Target, acyl-CoA thioesterase FadM from Chitinivorax (possibly one domain of it): MNLYFRFLITLIRTLLAKPTHALALSRQRFRCMPWDCDINMHMTNSRYLSFMDLGRTYLLGTTGILGTLLRHKWGPVVQAADLTFIREIKPFQSFELVTRLLCWDEKYWYIQQDFEVDGKVCASAVLRGLFVKGREKVSSATVLGSIGFDEPSPIVPAHVEAWAAAFQLKKNATR
Starting binder, a 67-residue minibinder: SHEEVIQGLKQALIAIVVKLRRLLWRAEESSSGGSSSEEEEKEIKAALPLLIELIRLFFYYFFHHHQ

The two are predicted to dock like this:
């Protein structure tokens, strides 16, 4: 129920937000409510994914990436997410969802999303995905170039490199 | 199906918001902000009722799904 309300609020905030740089930190503030929580009185693990969807929509909207995706009929596809739970988020706590484009390579983009309460990280995720048009892959550099962003990717952090290597092993084991 | 309807409404809402956002922030992107304000006003006047109707449909579908 209230995820639909939060979706609309996210869209209105996207509409009104000043354009941002593609690598800038994107912040949205939310309040955890009892209906976001399980019987243990903390945010249900699956609800983090729902907030993360809103955070990425906001990032893409404010950077202009969402607009260029629509114009070119490109679509983002999330392939994998690595979510770590560090501290619980309890009912009525306000938290910030911090979303940022970390880096990209020839095939994938990587986005980090952190949940913060009073400046402390309560959960942290790295997502990997790609852009597509139909069945065809569209590089992140192409998408970013279409909004006038021509800077090279930041250096891939070591933990992302390790995760990508581990993911490849996982793919081989699930074939 | 229910999920297909929700996704369609979300996509329509996103499309309208992106369009309105482009119109809203156009002056900050362009140094030649002498483009026709009447043409921009006409586009906004056309898009706003559609946004409102899509929001109404989103809540209408939500209420009927939860009954």
């Amino acid at each position: 129920m209230n995820l639909y309300f939060r979706f609309l609020i996210t869209l209105i905030r996207t509409l009104l937000a000043k354009p941002t740089h593609a690598l800038a930190l994107s912040r949205q503030r939310f309040r955890c409510m009892p209906w976001d929580c399980d019987i243990n009185m903390h945010m249900t693990n699956s609800r983090y994914l729902s907030f993360m969807d809103l955070g990425r929509t906001y990032l893409l909207g404010t950077t202009g990436i969402l607009g260029t995706l629509l114009r070119h009929k490109w679509g983002p596809v999330v392939q994998a997410a690595d979510l770590t739970f560090i501290r619980e988020i309890k009912p009525f706590q306000s938290f910030e969802l911090v979303t940022r484009l970390l880096c990209w390579d020839e095939k994938y983009w990587y986005i980090q999303q952190d949940f913060e309460v009073d400046g402390k990280v309560c959960a942290s995720a790295v997502l990997r995905g790609l852009f597509v048009k139909g069945r065809e892959k569209v590089s992140s550099a192409t998408v970013l170039g279409s909004i006038g962003f021509d800077e090279p990717s930041p250096i891939v952090p070591a933990h992302v490199e390790a995760w990508a290597a581990a993911f490849q092993l996982k793919k081989n084991a699930t074939r | 199906s229910h999920e297909e309807v929700i996704q369609g409404l979300k996509q329509a809402l996103i499309a309208i918001v992106v369009k309105l956002r482009r119109l809203l922030w156009r002056a900050e992107e362009s140094s030649s902000g002498g483009s026709s304000s009447e043409e921009e006003e006409k586009e906004i006047k056309a898009a706003l009722p559609l946004l409102i109707e899509l929001i109404r449909l989103f809540f209408y579908y939500f209420f009927h799904h939860h009954q």

The site on the target is mostly greasy. Its helices offer Tyr4, Phe5, Phe7, Leu8, Leu11, Leu15, Leu66 and Leu70, with Thr14, Gly61, Thr62 and Gly67 among them, and a loop at Ala17, Lys18 and Pro19 lies at one edge. The binder covers it with two helices. On helix 1, Leu13, Ile14, Val17 and Val18 lie against the leucines and Phe7, while the side chain of Arg21 hydrogen-bonds to the target's backbone at Thr14, Ala17, Gly61 and Thr62. On helix 2, Ile55, Phe58, Phe59 and Phe62 cover the stretch from Met1 to Leu8. Structures and binding outcomes alike are computed, by a model that builds each interface and scores it; nothing here was measured.

Problem: The first variant of the starting design is K10Q/W25A/F62I/H66N. Lys10 rests on the target's Phe7. Trp25 hydrogen-bonds to the backbone of Leu15 and Ala17 and covers Leu16 to Pro19. Phe62 touches Met1 and Tyr4, and His66 only grazes Tyr4. What happens to binding?

Solution: The variant is predicted to bind more tightly, and becomes the best design so far. Gln10 still rests on Phe7 and Ile62 on Tyr4, but Ala25 touches nothing steadily. The contacts don't explain the gain, and the four substitutions can't be separated. They do suggest that Trp25 is dispensable.

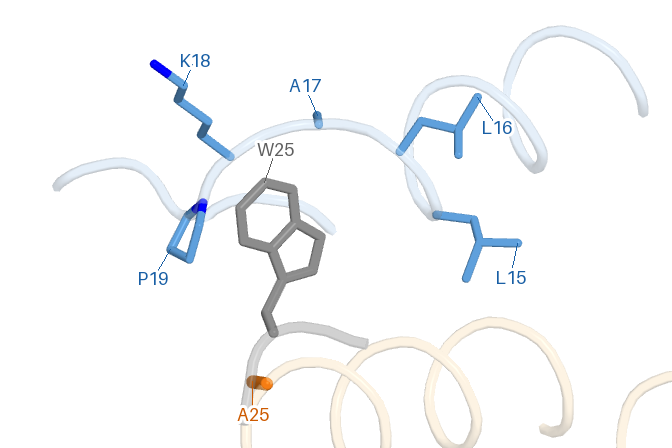
Close-up of W25A, with the old side chain gray, the new one orange, and the target's Leu15, Leu16, Ala17, Lys18 and Pro19 blue. Here and below, any dashes link polar atoms that lie close in one sampled model; the text follows the consensus of the predictions, so the two can differ.

Problem: Next comes I14M/R22E. Ile14 sits against Phe7, Leu11 and Leu66, and Arg22 lies near the target's Arg71, like charge facing like. Does the exchange matter?

Solution: Hardly: predicted affinity stays about the same, so neither substitution is kept. Met14 holds all of Ile14's contacts, as one flexible greasy side chain replacing another might. Glu22 forms a salt bridge with Arg71, yet no net benefit appears.

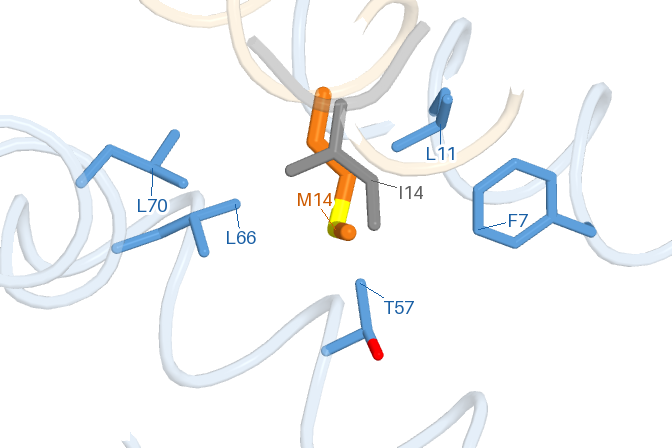
Close-up of I14M beside the target's Phe7, Leu11, Thr57, Leu66 and Leu70.

Problem: F58L/F59Y changes neighbours on helix 2. Phe58 packs against Tyr4, Phe7 and Leu8, and Phe59 against Phe5 and Leu8. How does the pair fare?

Solution: The variant is predicted to bind far more weakly, and it is dropped. The model no longer finds a convincing placement for the binder. Leu58 gives up an aromatic ring and Tyr59 brings a polar hydroxyl to a greasy spot; either may contribute.

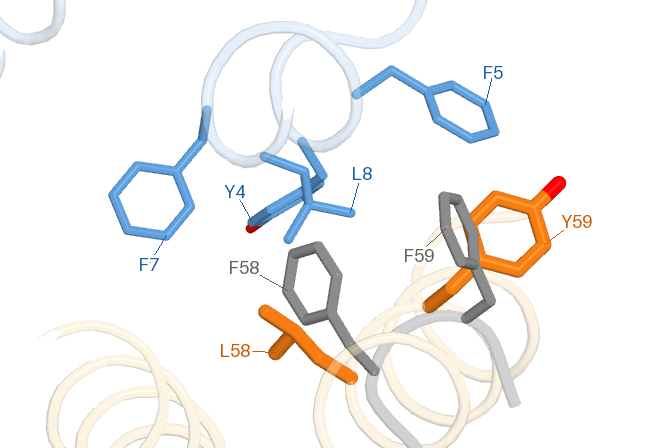
Close-up of F58L and F59Y with the target's Tyr4, Phe5, Phe7 and Leu8.

Problem: V18W/L51I/F58L is applied to the same best design. Val18 nestles against Leu66 and Leu70, Leu51 just reaches Leu15, and Phe58 has the contacts described above. What should we expect?

Solution: A large loss: the substitutions are expected to reduce affinity sharply, and the binding pose becomes uncertain. Trp18 is much bulkier than valine and may not fit, but F58L is present again, so the blame can't be assigned.

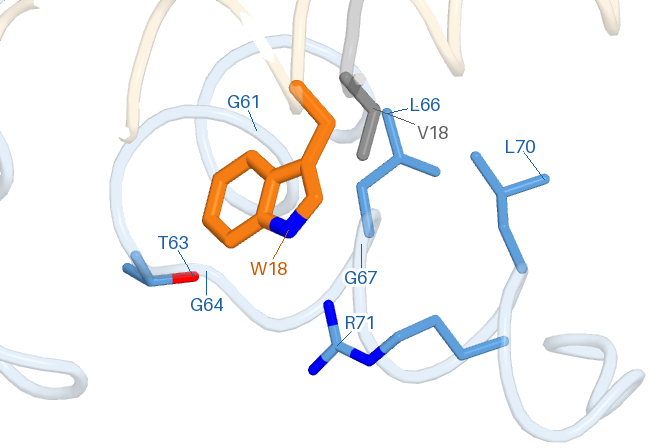
Close-up of V18W with the target's Gly61, Thr63, Gly64, Leu66, Gly67, Leu70 and Arg71.

Problem: V17L/F58L pairs a small change on helix 1 with the substitution at 58. Val17 packs against Leu11 and Leu15. Is the extra bulk at 17 tolerated?

Solution: This variant is much less likely to bind, by the model, and again has no dependable pose. Leu17 is as greasy as valine but larger. F58L has now appeared in several poor variants, always in company, which makes it a suspect rather than a proven cause.

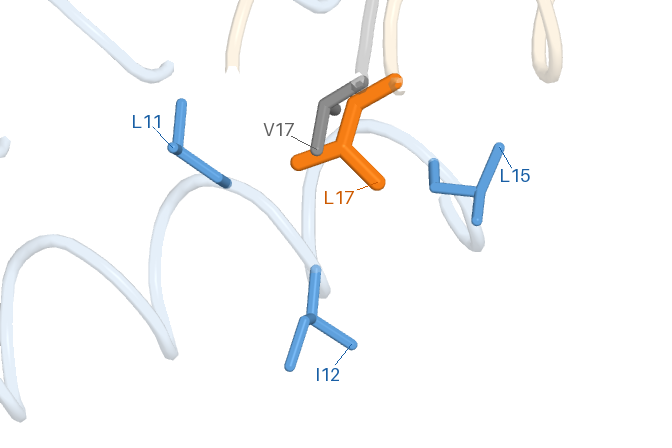
Close-up of V17L with the target's Leu11, Ile12 and Leu15.

Problem: R21Y/I62F/N66V touches both helices. Arg21 hydrogen-bonds to the backbone of Thr14, Ala17, Gly61 and Thr62, Ile62 rests on Tyr4, and Asn66 only skims Tyr4. What is the effect?

Solution: Binding is predicted to diminish greatly, and the best design so far stands. No trustworthy interface is left to read. A likely reason is that tyrosine lacks arginine's charge and cannot replace its several hydrogen bonds, though the other two substitutions may add to the loss.

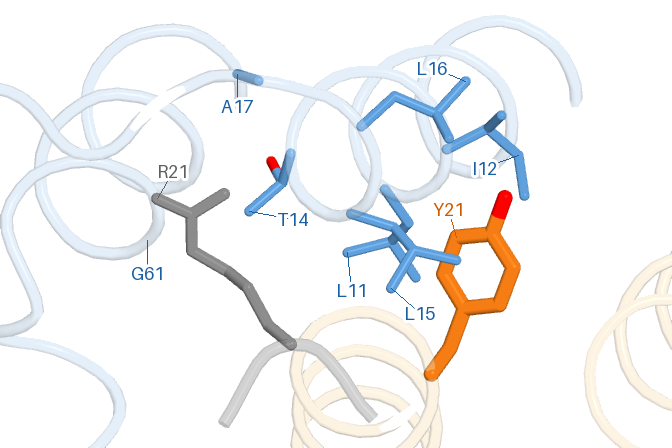
Close-up of R21Y, laid onto the earlier design's pose, with the target's Leu11, Ile12, Thr14, Leu15, Leu16, Ala17 and Gly61.

Problem: L24K/F58Y/H64K follows. Leu24 lightly meets Leu15, Phe58 packs against Tyr4, Phe7 and Leu8, and His64 has no steady contact. Which way does binding go?

Solution: The trio is predicted to boost binding, and all of it is carried forward. The side chains of Lys24 and Tyr58 now hydrogen-bond to the target's backbone, at Leu15 and Tyr4 respectively. Tyr58 keeps its packing on Tyr4 and Leu8 but not on Phe7; Lys64 touches nothing. Tyrosine probably suits 58 because it keeps the ring and adds a polar group.

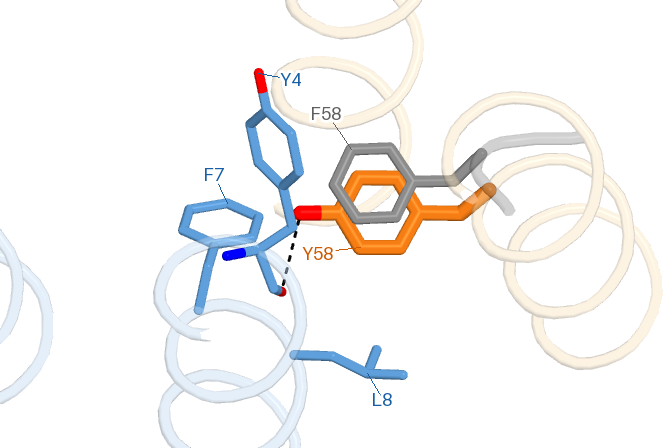
Close-up of F58Y with the target's Tyr4, Phe7 and Leu8.

Problem: L13T/I14L/V17A/L51E alters the greasy core. Leu13 lightly touches Leu8 and Leu11, Ile14 packs on Phe7, Leu11 and Leu66, Val17 on Thr14 and Leu15, and Leu51 brushes Leu15. Can the interface absorb this?

Solution: Apparently not: the variant is predicted to bind far more weakly, with no clear pose. Thr13 and Glu51 add polarity and Ala17 removes bulk, all plausible costs beside leucines, but the model gives no way to rank them.

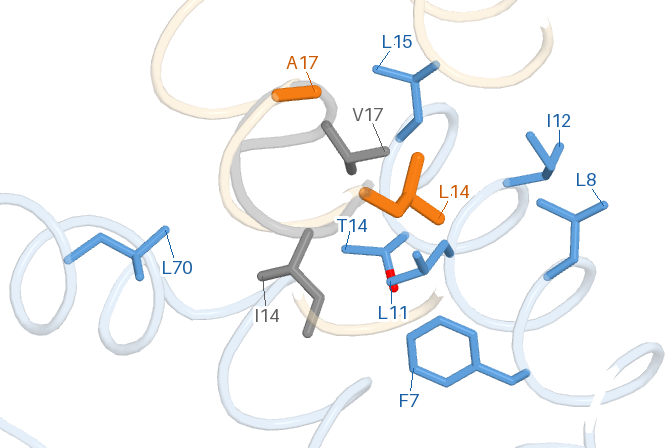
Close-up of I14L and V17A, laid onto the earlier design's pose, with the target's Phe7, Leu8, Leu11, Ile12, Thr14, Leu15 and Leu70.

Problem: L20Y/R21V changes adjacent residues. Leu20 packs on Leu15; Arg21 makes its backbone hydrogen bonds and also packs on Thr14 and Leu15. What survives?

Solution: Affinity is expected to fall steeply, and the variant is set aside. Here the contacts can still be read. Tyr20 stays on Leu15, while Val21 makes no hydrogen bonds and only grazes Thr14, Leu15 and Gly61. The lost hydrogen bonds are the likelier reason, although L20Y is not cleared.

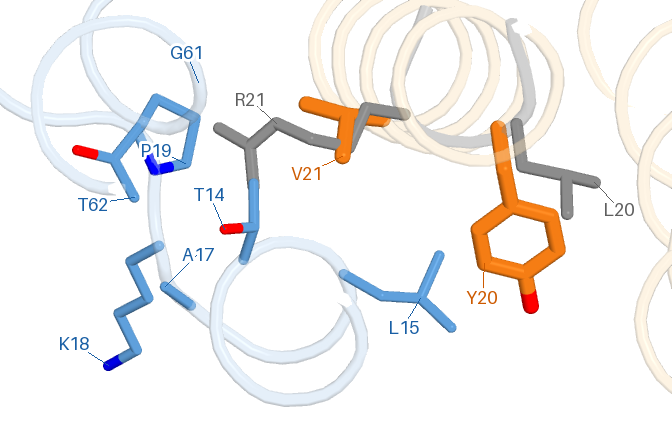
Close-up of L20Y and R21V with the target's Thr14, Leu15, Ala17, Lys18, Pro19, Gly61 and Thr62.

Problem: Q10D/L13R/F59Y/N66Q is next. Gln10 rests on Phe7, Leu13 lightly on Leu8 and Leu11, Phe59 on Phe5 and Leu8, and Asn66 on Met1. Does binding hold?

Solution: The model gives this variant a far lower chance of binding and no reliable pose. Asp10 and Arg13 place charges beside greasy target residues, a probable penalty. Tyr59 fares poorly for a second time, though once more not alone.

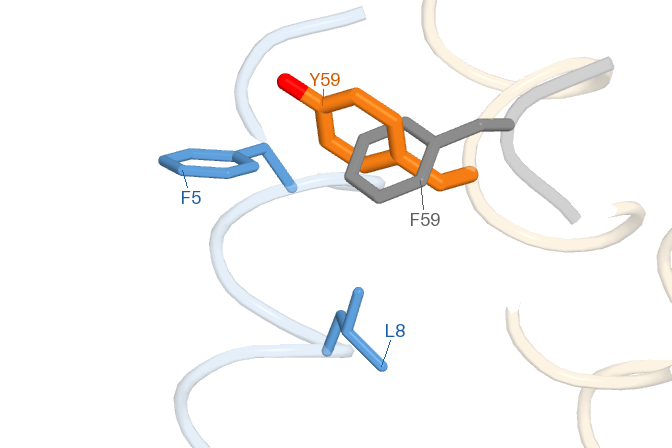
Close-up of F59Y, laid onto the earlier design's pose, with the target's Phe5 and Leu8.

Problem: V18L/L20Y/R21M/L51E spans much of the interface. Val18 packs on Leu66, Gly67 and Leu70, Leu20 on Leu15, Arg21 holds the backbone, and Leu51 brushes Leu15. What does the model say?

Solution: Predicted binding drops severely, and the best design so far is unchanged. The pose is lost. Met21 is long like arginine but uncharged, so it can't supply the same hydrogen bonds; that fits the earlier variants at 21, with the other substitutions still possible contributors.

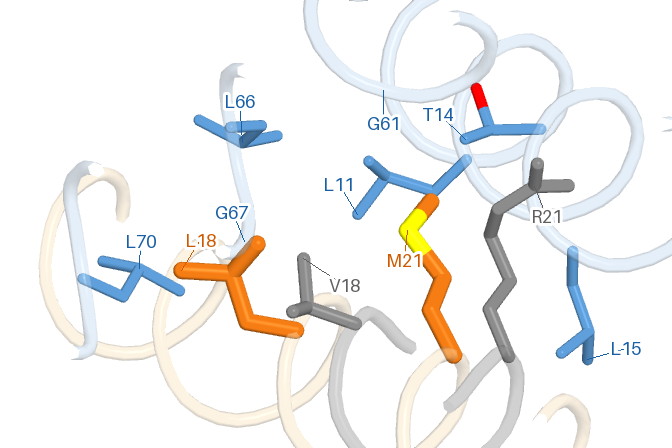
Close-up of V18L and R21M, laid onto the earlier design's pose, with the target's Leu11, Thr14, Leu15, Gly61, Leu66, Gly67 and Leu70.

Problem: Q10W/R21Y/N66V brings tyrosine back to 21. Gln10 packs on Phe7, Arg21 hydrogen-bonds to the backbone, and Asn66 packs on Met1. Does the new setting help?

Solution: No, the variant is expected to have much reduced affinity, and its placement is unclear. Losing Arg21 is again the simplest explanation, but Trp10 and Val66 changed with it.

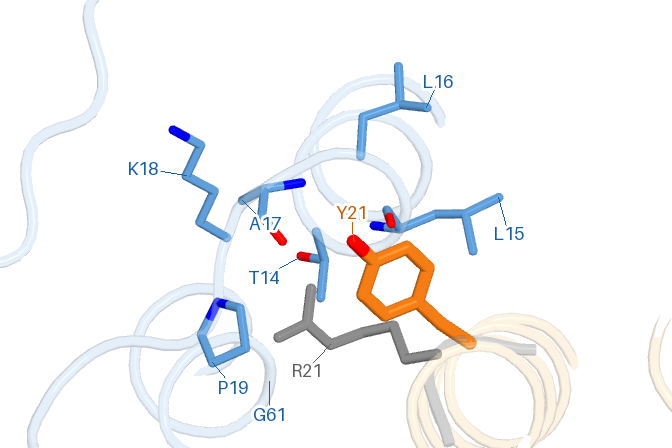
Close-up of R21Y, laid onto the earlier design's pose, with the target's Thr14, Leu15, Leu16, Ala17, Lys18, Pro19 and Gly61.

Problem: I14H/V17I/L20A/Y58H changes both helices. Ile14 packs on Phe7, Leu11 and Leu66, Val17 on Thr14 and Leu15, and Leu20 on Leu15; Tyr58 packs on Tyr4 and Leu8 and hydrogen-bonds to Tyr4's backbone. How does it compare?

Solution: It is predicted to bind far more weakly, without a settled pose. His14 puts a polar ring among greasy residues, one plausible cause among four substitutions.

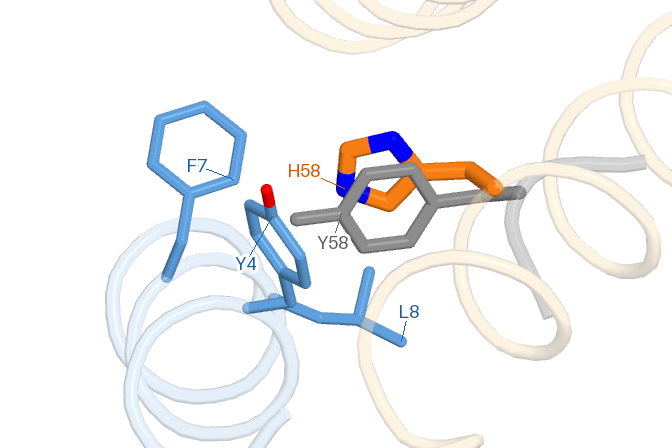
Close-up of Y58H, laid onto the earlier design's pose, with the target's Tyr4, Phe7 and Leu8.

Problem: P49R/F59L returns to position 59. Pro49 has no steady contact, and Phe59 packs on Phe5 and Leu8. What changes?

Solution: The pair is predicted to enhance binding, and both substitutions are carried forward. Leu59 keeps Phe59's contacts, so a greasy side chain seems to suffice there without a ring. Arg49 touches nothing, and Phe63 loses its packing on Met1, so the contacts don't account for the gain.

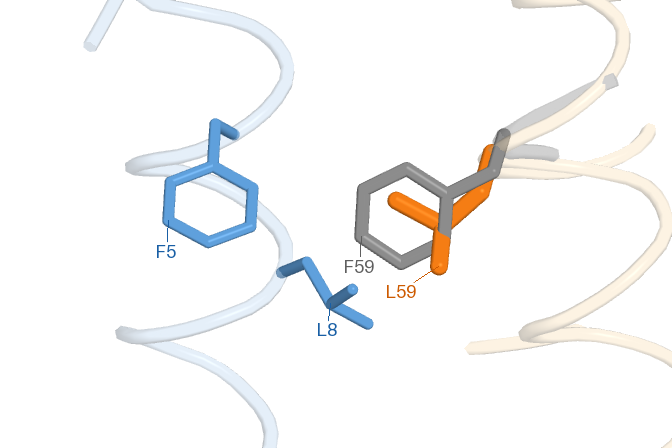
Close-up of F59L with the target's Phe5 and Leu8.

Problem: I6L/G8Y/Q11H sits near the start of helix 1. Ile6 packs on Tyr4, while Gly8 and Gln11 have no steady contact. Is there an effect?

Solution: Affinity is predicted to be about level, and the best design so far stays as it was. Leu6 still covers Tyr4, one greasy side chain standing in for another, and the new Tyr8 and His11 remain without steady contacts.

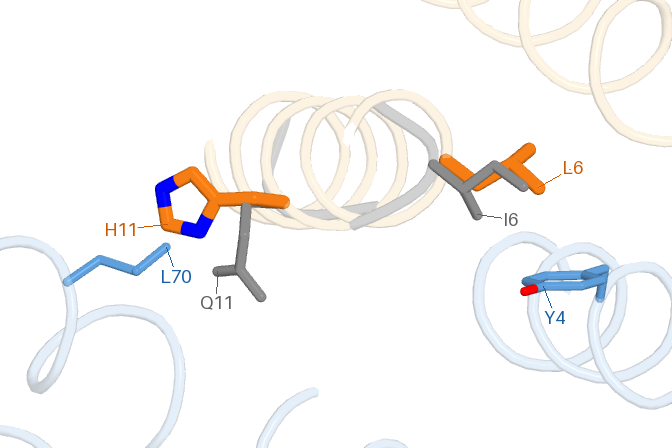
Close-up of I6L and Q11H with the target's Tyr4 and Leu70.

Problem: I55M/I62V exchanges greasy residues on helix 2. Ile55 packs on Leu8 and Ile62 on Tyr4. Does either exchange shift the balance?

Solution: Not noticeably; the variant is as likely to bind as its parent, by the model, and is not adopted. Met55 keeps Leu8 and Val62 keeps Tyr4, while Tyr58 gains Phe7. Similar greasy character probably explains the tie.

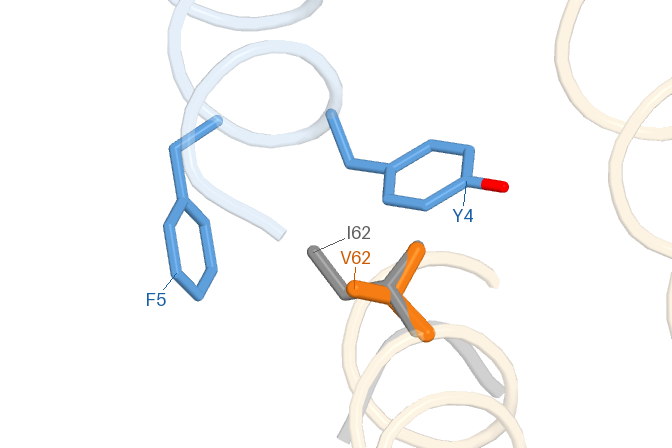
Close-up of I62V with the target's Tyr4 and Phe5.

The best design overall is therefore the one reached with P49R/F59L, which also carries K10Q/W25A/F62I/H66N and L24K/F58Y/H64K. It is predicted to bind far more tightly than the starting design: SHEEVIQGLQQALIAIVVKLRRLKARAEESSSGGSSSEEEEKEIKAALRLLIELIRLYLYYIFKHNQ

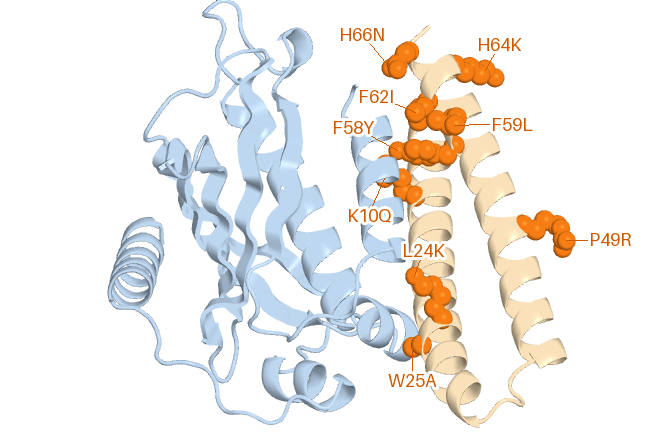
The whole final complex, target pale blue and binder pale orange, with the side chains that differ from the start as orange spheres.

What does this target want from a binder? The predictions favor a greasy helix 1 surface, with Ile14, Val17, Val18 and Leu20 against Phe7, Leu11, Leu15, Leu66 and Leu70. Met14 is tolerated. Larger or smaller residues at 17, and larger ones at 18, appear only in poor variants, always in company. Arg21 looks like the anchor: tyrosine, valine and methionine all accompany large losses, so its backbone hydrogen bonds are worth keeping. Lys24 may add another.

On helix 2, position 58 seems to want an aromatic ring with a polar group, as in tyrosine; leucine and histidine there coincide with large losses. Position 59 favors plain grease, leucine over tyrosine. Positions 6, 55 and 62 accept similar greasy side chains. What to avoid is charge or added polarity beside the leucines, as at 13, 14 and 51, and giving up Arg21. Since most substitutions were combined, these are leanings of the model, not isolated effects.